Scientist: A lone phenylalanine is the only aromatic residue in this site, a stretch of loops rich in leucine and asparagine. It belongs to a pentapeptide repeat protein from Oscillatoriales, possibly a single domain, and the binder is a nanobody.

Target: MKANGSKKSFFINLKGADLTNANLAGINLGKADLEHAIFEGANLQDADFSQVRNLRVSQIKQAVNWQSARYHQSLQQELGIANY

Starting nanobody: QVQLVESGGGLVQAGGSLRLSCAASGATFRPIQMTWFRQAPGKEREFVAAVIWSGGSTTYLPSVKGRFTISRDNAKNTVYLQMSSLKPEDTAVYYCGGLAISLSSGNLNFDYWGQGTQVTVSS

Computed backbone of the complex, before any changes:
């Protein structure tokens, strides 16, 4: 799966997006805005959310395999995990 | 693989209006974000507007904000671009694309574009 276009030509705004049950394994959404996006049942295995914006713990914990994904350092601390 | 068809382009005088449509066929995917891009000859492809399917939230290229309106029709899996106050610099091929979840695999797909529809704005 590839992201559409270059960063210069394409802007990803996923505020409020319904990602219910989506398979996001290994995905990298860059600096996408995920405020209020719904992750219930979504698979976050090895996803890279280290640069995304406005992602919160409450959204992450609705997903499966969220412990294996990468997050901002501050969000790791809030989640109470170490990225192994 | 892609079932997107753009329409509504044409030749229009500066100051005029056009409404572009992009029909997504099938119930085989769930749209997440639908996007209009444009490309003028010799230039890079340029983001124009996007809409988040579930909430209708929109984002615009600053130079078109206030002149263009993106919208969608959930029942028809169709996205629209209403263009007003058109300028010669809006001349380009307009493409529809987007992000969707495949209903068969659950995967988030970014890789689909229509053939494009030509918009030509005469001065």
């Amino acid at each position: 799966m590839k992201a559409n276009g270059s960063k210069k030509s394409f802007f990803i705004n996923l505020k409020g997006a319904d990602l219910t049950n989506a398979n996001l394994a290994g995905i990298n959404l860059g600096k996408a805005d995920l405020e209020h996006a719904i992750f219930e049942g979504a698979n976050l295995q090895d996803a890279d959310f280290s640069q995304v914006r406005n992602l919160r713990v409450s959204q992450i914990k609705q997903a499966v395999n969220w412990q294996s994904a990468r997050y901002h350092q501050s969000l790791q601390q809030e989640l109470g995990i170490a990225n192994y | 693989q892609v079932q997107l068809v753009e329409s509504g382009g044409g030749l229009v005088q500066a100051g005029g209006s056009l409404r572009l449509s992009c029909a997504a066929s099938g119930a085989t995917f769930r749209p997440i974000q639908m996007t209009w891009f444009r490309q003028a000859p010799g230039k890079e492809r340029e983001f124009v507007a996007a809409v988040i399917w579930s909430g209708g939230s929109t984002t615009y290229l600053p130079s078109v904000k206030g002149r263009f309106t993106i919208s969608r029709d959930n029942a028809k899996n169709t996205v629209y671009l209403q263009m007003s106050s058109l300028k010669p610099e809006d001349t380009a091929v307009y493409y529809c694309g987007g992000l969707a979840i495949s209903l068969s695999s659950g995967n988030l797909n970014f890789d689909y574009w229509g053939q494009g529809t030509q918009v030509t704005v005469s001065s």

How does the nanobody sit at first?

Colleague: The structures are computed, and every change in binding is a prediction rather than a measurement. Numbering is sequential along each chain. The nanobody's framework Phe37 rests against that phenylalanine, target Phe10. In CDR1, Arg30 forms a salt bridge with target Asp18, and Ile32 meets target Leu19. CDR2 lies along target residues 13 to 17, while CDR3 hydrogen-bonds to target Asn23 and covers Ala22, Leu24 and Ile27.

Scientist: What happens with Q33W in CDR1 and D111I in CDR3?

Colleague: The calculation favors this variant, and it becomes the current lead. Gln33 only grazes the target, whereas tryptophan lays its broad ring against target Ile12 and Leu14. The nanobody repositions, bringing its Phe47 to target Phe10 and its Leu108 to target Leu19, with a new backbone bond from Leu108 to target Asn23. Position 111 makes no lasting contact either way, so tryptophan is the likelier contributor, though the two are not separated.

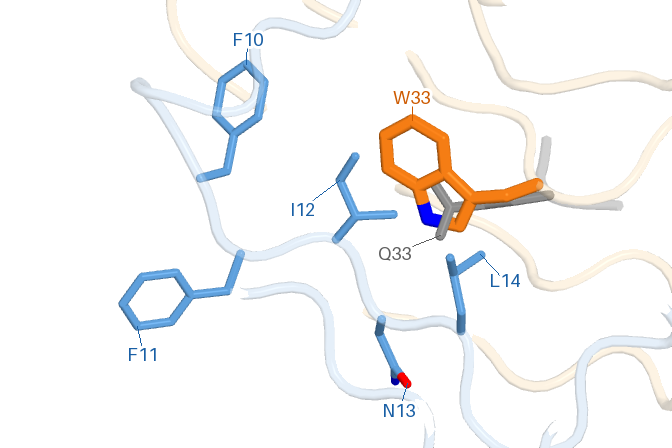
Q33W is shown beside target Phe10, Ile12 and Leu14, with the old side chain gray, the new one orange and target residues blue. The close-ups each come from a single predicted structure, whose polar contacts are dashed; some don't hold up in repeat predictions, and the text doesn't count them.

Scientist: And W33H with I111D at those same positions?

Colleague: The predicted effect is negative, and the complex can no longer be modelled reliably. Histidine is smaller and more polar, so it may cover target Ile12 and Leu14 poorly, although the returning aspartate could also matter. Trp33 and Ile111 stay.

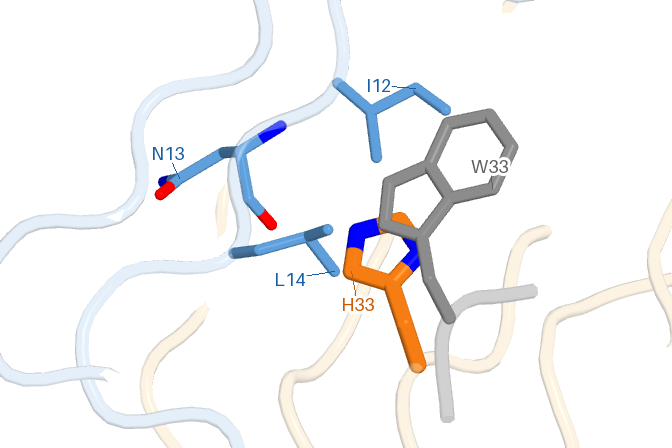
W33H is shown with target Ile12, Asn13 and Leu14.

Scientist: How about G55N in CDR2 with G106R in CDR3?

Colleague: Predicted affinity is higher, so both join the current lead. Asn55 hydrogen-bonds to the backbone of target Lys15, where glycine offered nothing. Arg106 keeps the backbone bond that glycine made to target Asn23. Replacing glycines might also stiffen the loops, but neither substitution can take sole credit.

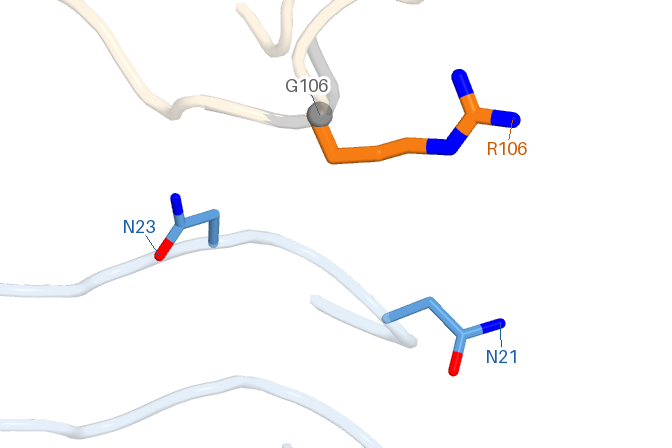
G106R is shown with target Asn21 and Asn23.

Scientist: What do I52Y in CDR2 and L108A in CDR3 do?

Colleague: They are predicted to be severely damaging, and no dependable binding arrangement emerges. In the current lead, Ile52 fits against target Asn13, Leu14, Lys15 and Ala17, and Leu108 against target Leu24. Tyrosine may crowd the first spot, while alanine probably leaves the second underfilled.

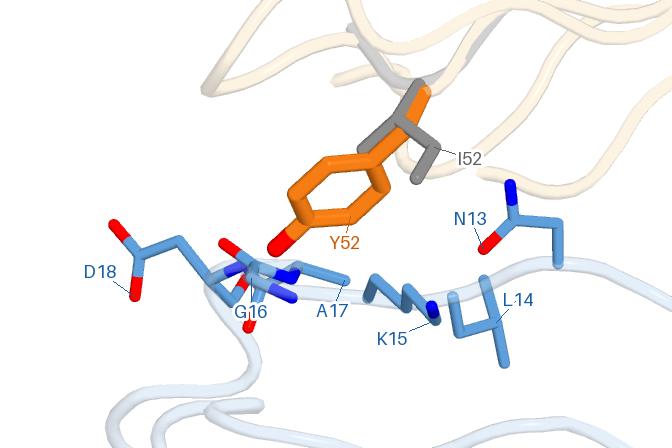
I52Y is shown near target Asn13 through Asp18, with the variant laid onto the earlier design's pose.

Scientist: Within CDR3, what about I101W and Y112I?

Colleague: That variant is strongly disfavored, and its placement on the target is uncertain. Ile101 normally sits against target Ala22, where tryptophan may be too bulky. Replacing Tyr112 also removes the ring that touches target Met1, so the cause is unresolved.

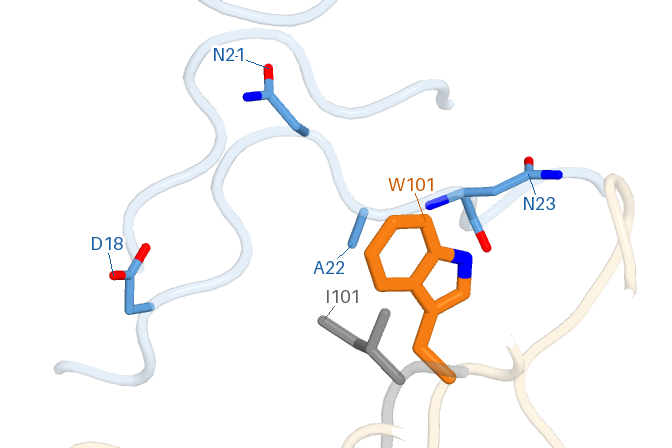
I101W is shown with target Asp18, Asn21, Ala22 and Asn23.

Scientist: Suppose I52Y is paired with R106S.

Colleague: Predicted affinity is far lower, again without a trustworthy structure. Serine could in principle keep position 106's bond to target Asn23, which uses only the backbone. Tyr52 is common to two heavily disfavored variants, suggesting that a large ring does not fit where isoleucine meets target residues 13 to 17.

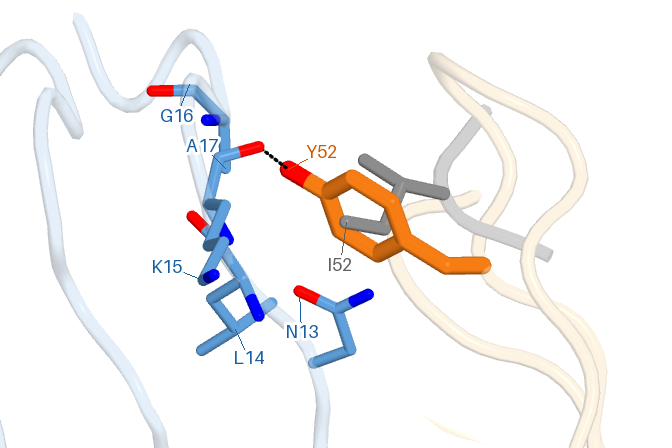
I52Y is shown with target Asn13, Leu14, Lys15 and Ala17.

Scientist: What follows from R30G in CDR1 with Y112V?

Colleague: The predicted effect is strongly negative. Glycine gives up Arg30's salt bridge to target Asp18 and its hydrogen bonds to the backbone of Asp18 and Thr20. Val112 merely brushes target Asn4, instead of resting on Met1. As the nanobody moves, its Leu99 reaches target Leu29, but its Ser54 loses the backbone of target Gly16. Losing arginine's polar anchor is a plausible cause, though it is not isolated.

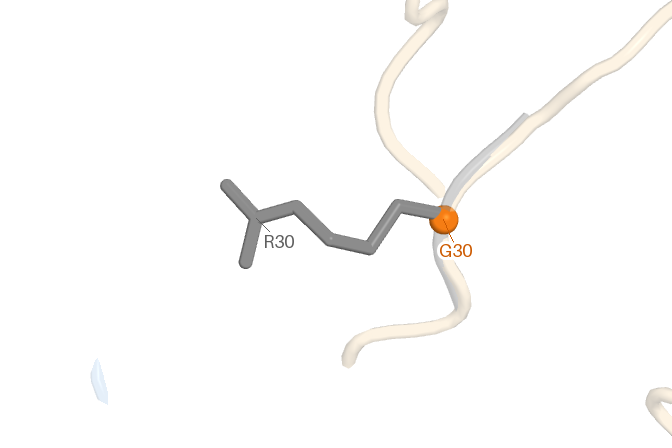
R30G is shown with the old binder laid onto the new pose, and no target residue is near enough to be drawn.

Scientist: And I52D together with R106N?

Colleague: The calculation disfavors them heavily and cannot settle on a complex. Aspartate would put a charge where Ile52 lies against target Leu14 and Ala17, and burying it is probably costly. Asparagine, like serine, still has the backbone atoms that position 106 offers target Asn23.

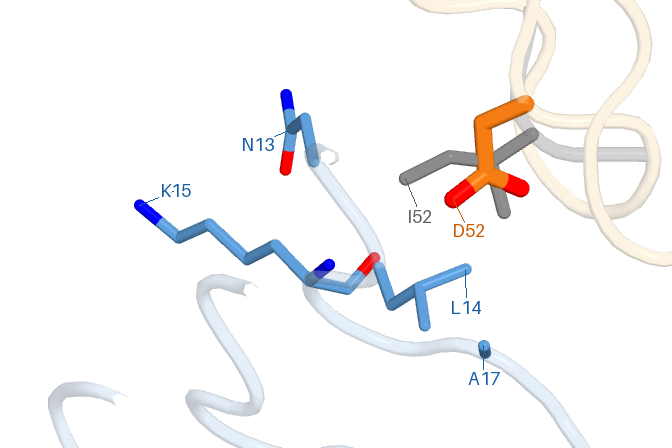
I52D is shown with target Asn13, Leu14, Lys15 and Ala17.

Scientist: What does I52T do by itself?

Colleague: It is predicted to be advantageous and enters the current lead. Threonine trades isoleucine's nonpolar contacts for a hydrogen bond to the backbone of target Asn13. The nanobody resettles: its Ser54 gains a bond to the backbone of target Lys15, while its Arg30 lets go of target Thr20 and its Thr59 of target Asn13. I infer that this spot suits a compact, branched side chain, especially one with a hydroxyl.

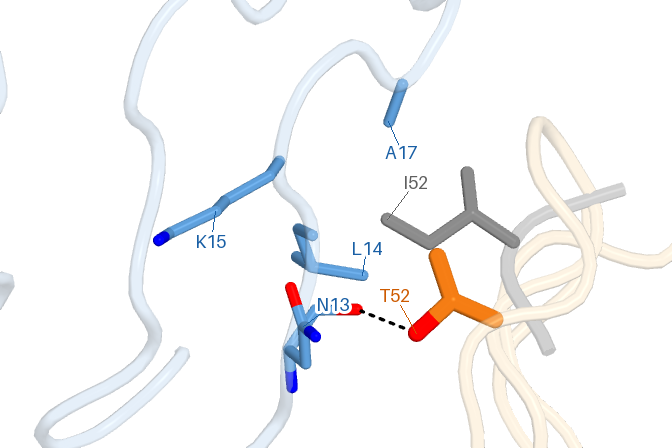
I52T is shown with target Asn13, Leu14, Lys15 and Ala17.

Scientist: In CDR3, how do S104R and Y112P fare?

Colleague: The predicted effect is positive, and both are carried forward. The contacts do not explain it. Position 104 has no persistent partner before or after, and Pro112 drops tyrosine's faint touch on target Met1. Proline might restrain the loop, but that is conjecture.

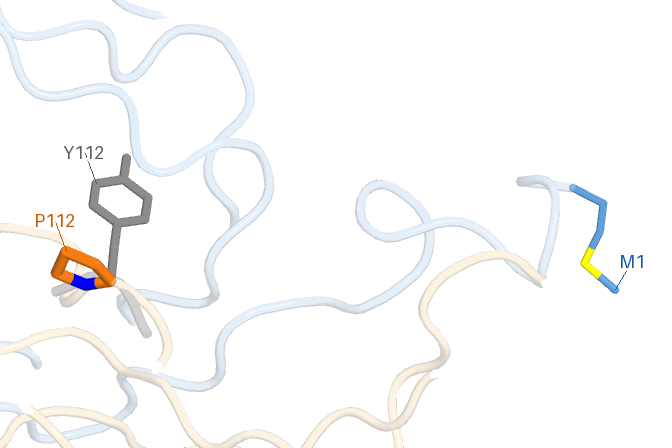
Y112P is shown with target Met1.

Scientist: What about T52N with P112Y?

Colleague: This pair is predicted to be very damaging, leaving the binding mode undefined. Asparagine is polar, but its longer reach and different shape may not reproduce Thr52's bond to the backbone of target Asn13. The restored Tyr112 was compatible with earlier leads, which points toward position 52 without proving it.

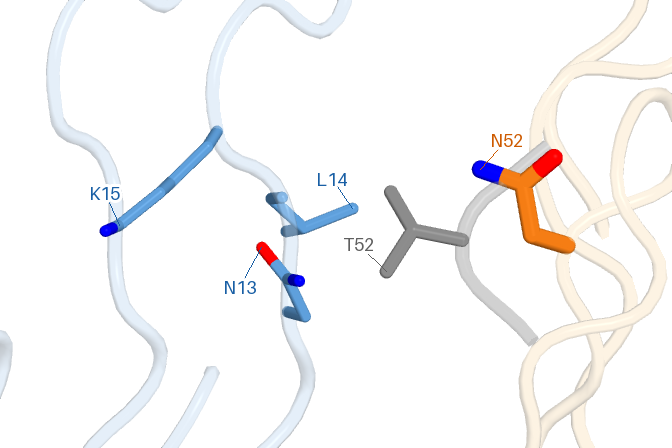
T52N is shown with target Asn13, Leu14 and Lys15.

Scientist: And T52S with L108I?

Colleague: Predicted affinity is much lower, despite the similar chemistry. Ser52 keeps the bond to target Asn13 and nestles against that residue. Ile108 retains target Asn23, Leu24 and Ile27, but exchanges Leu19 for Ala22. The nanobody's Ile32 also leaves target Leu19, for Leu14, which its Trp33 releases. Arg106 gains a bond to the backbone of target Thr20. Poorer coverage of the target's leucines may explain the result, and either substitution could cause it.

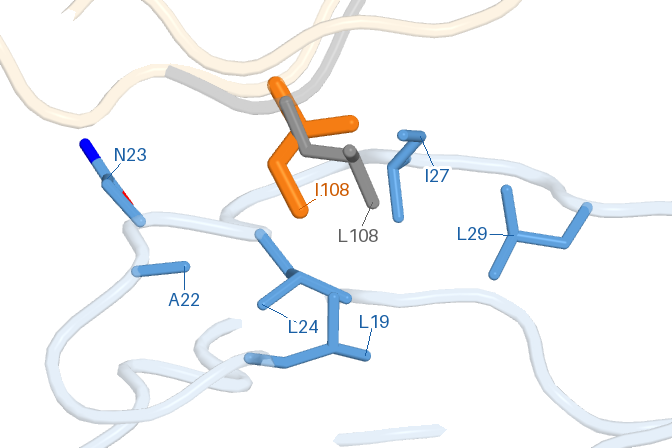
L108I is shown with target Leu19, Ala22, Asn23, Leu24, Ile27 and Leu29.

Scientist: How does W33V alone compare?

Colleague: It is sharply disfavored by the calculation. Trp33 spans target Phe10, Ile12 and Leu14 in the current lead, while valine reaches only Leu14. The nanobody's Leu99 also loses target Leu29, and Asn55 takes over from Ser54 at the backbone of target Lys15. With just one substitution, this is good evidence that position 33 needs size as well as hydrophobicity.

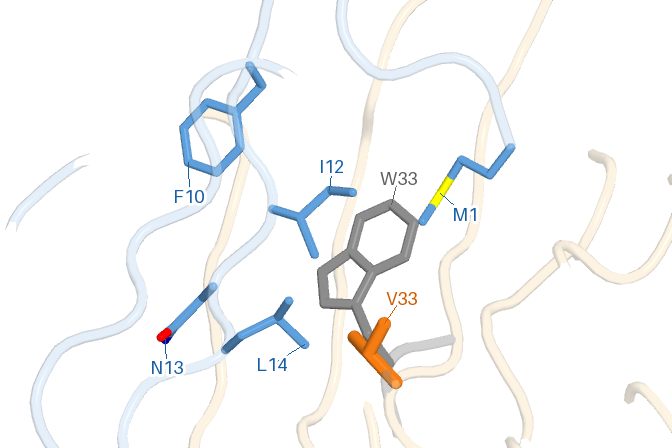
W33V is shown with target Phe10, Ile12, Asn13 and Leu14.

Scientist: What comes of L99F and L108N in CDR3?

Colleague: The predicted effect is deeply negative, with no credible docked structure. Leu99 sits against target Leu14 and Leu29, where phenylalanine may be too large. Leu108 covers target Leu19, Leu24 and Ile27, a greasy patch that probably suits asparagine's amide poorly.

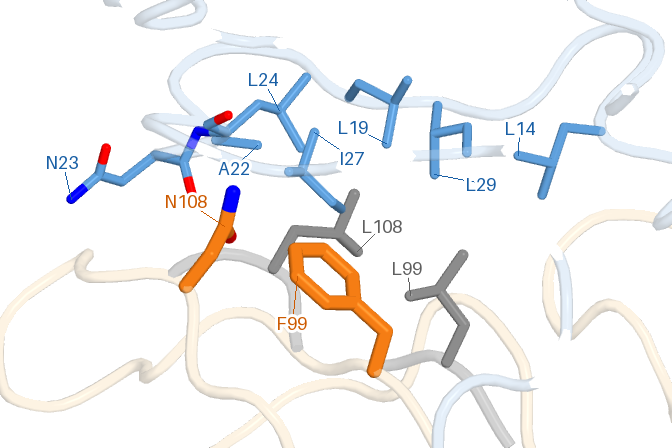
L99F and L108N are shown with target Leu14, Leu19, Leu24, Ile27 and Leu29.

Scientist: And R30D with R106G?

Colleague: The variant is predicted to be highly damaging, and its orientation is unreliable. Arg30 in the current lead hydrogen-bonds to the backbone of target Asp18. Aspartate cannot donate that bond and may repel the target's carboxylate. Gly106 supported the backbone bond to target Asn23 in earlier designs, so position 30 is the stronger suspect.

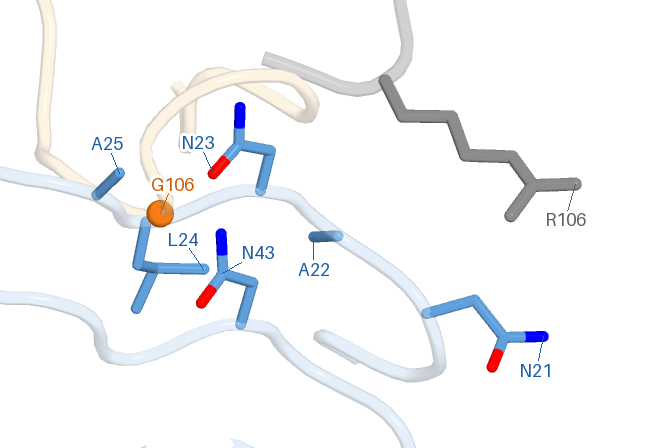
R106G is shown near target Asn21, Ala22, Asn23 and Leu24, with the variant laid onto the earlier design's pose.

Scientist: What is the effect of N55S with R106N?

Colleague: They are predicted to be tolerated, with essentially no change, so the current lead stands. Asn55 by now only skims target Lys15, and serine makes no regular contact. Asn106 keeps the backbone bond to target Asn23 and adds one to the backbone of Asn21, while the nanobody's Ser54 loses target Lys15. Gain and loss may cancel. This also suggests that aspartate was the main problem in the I52D and R106N variant.

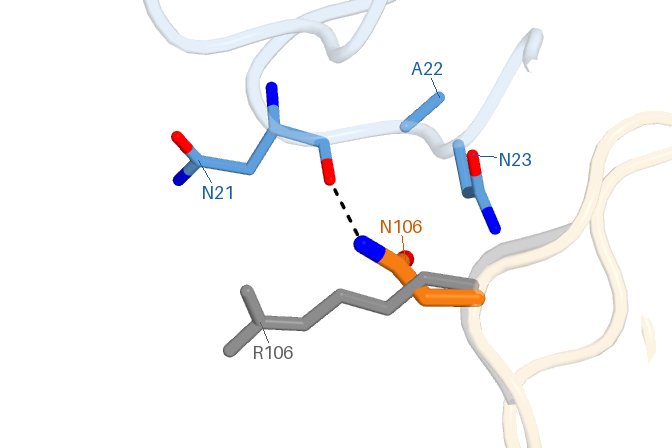
R106N is shown with target Asn21, Ala22 and Asn23.

Scientist: Which design is best overall?

Colleague: The one carrying Q33W, I52T, G55N, S104R, G106R, D111I and Y112P. Its interface is modelled confidently, and its predicted affinity is far higher than at the start.

Final nanobody: QVQLVESGGGLVQAGGSLRLSCAASGATFRPIWMTWFRQAPGKEREFVAAVTWSNGSTTYLPSVKGRFTISRDNAKNTVYLQMSSLKPEDTAVYYCGGLAISLRSRNLNFIPWGQGTQVTVSS

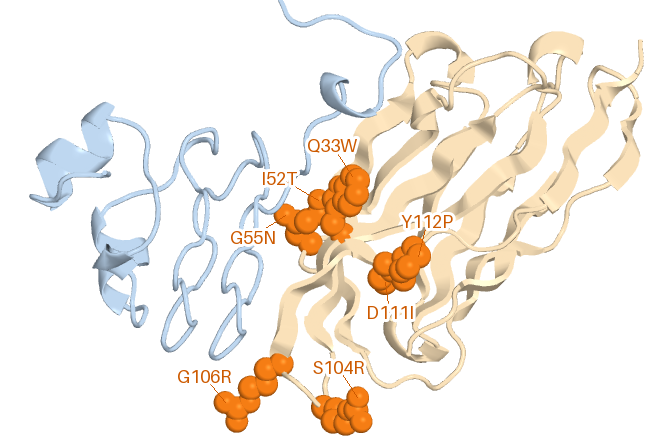
The whole final complex is shown with the target pale blue, the binder pale orange and side chains that differ from the start as orange spheres.

Scientist: So what does this target want from a binder?

Colleague: The predictions favor broad coverage of its hydrophobic residues, bordered by hydrogen bonds to its backbone. The clearest preferences in the nanobody are a large aromatic at 33, over target Phe10, Ile12 and Leu14, and threonine at 52, bonding to target Asn13. Evidence from paired substitutions supports Leu108 over target Leu19, Leu24 and Ile27, and Arg30 beside target Asp18. It also supports keeping the aliphatic Leu99 and Ile101 against target Leu29 and Ala22. Binder positions 106 and 108 hold target Asn23 through their backbones, and the side chains at 55 and 106 have some latitude.

The calculations argue against smaller residues at 33, bulk or charge at 52, and glycine or aspartate at 30. They also counsel against enlarging 99 or 101, or replacing Leu108, since even the variant with isoleucine there is strongly disfavored.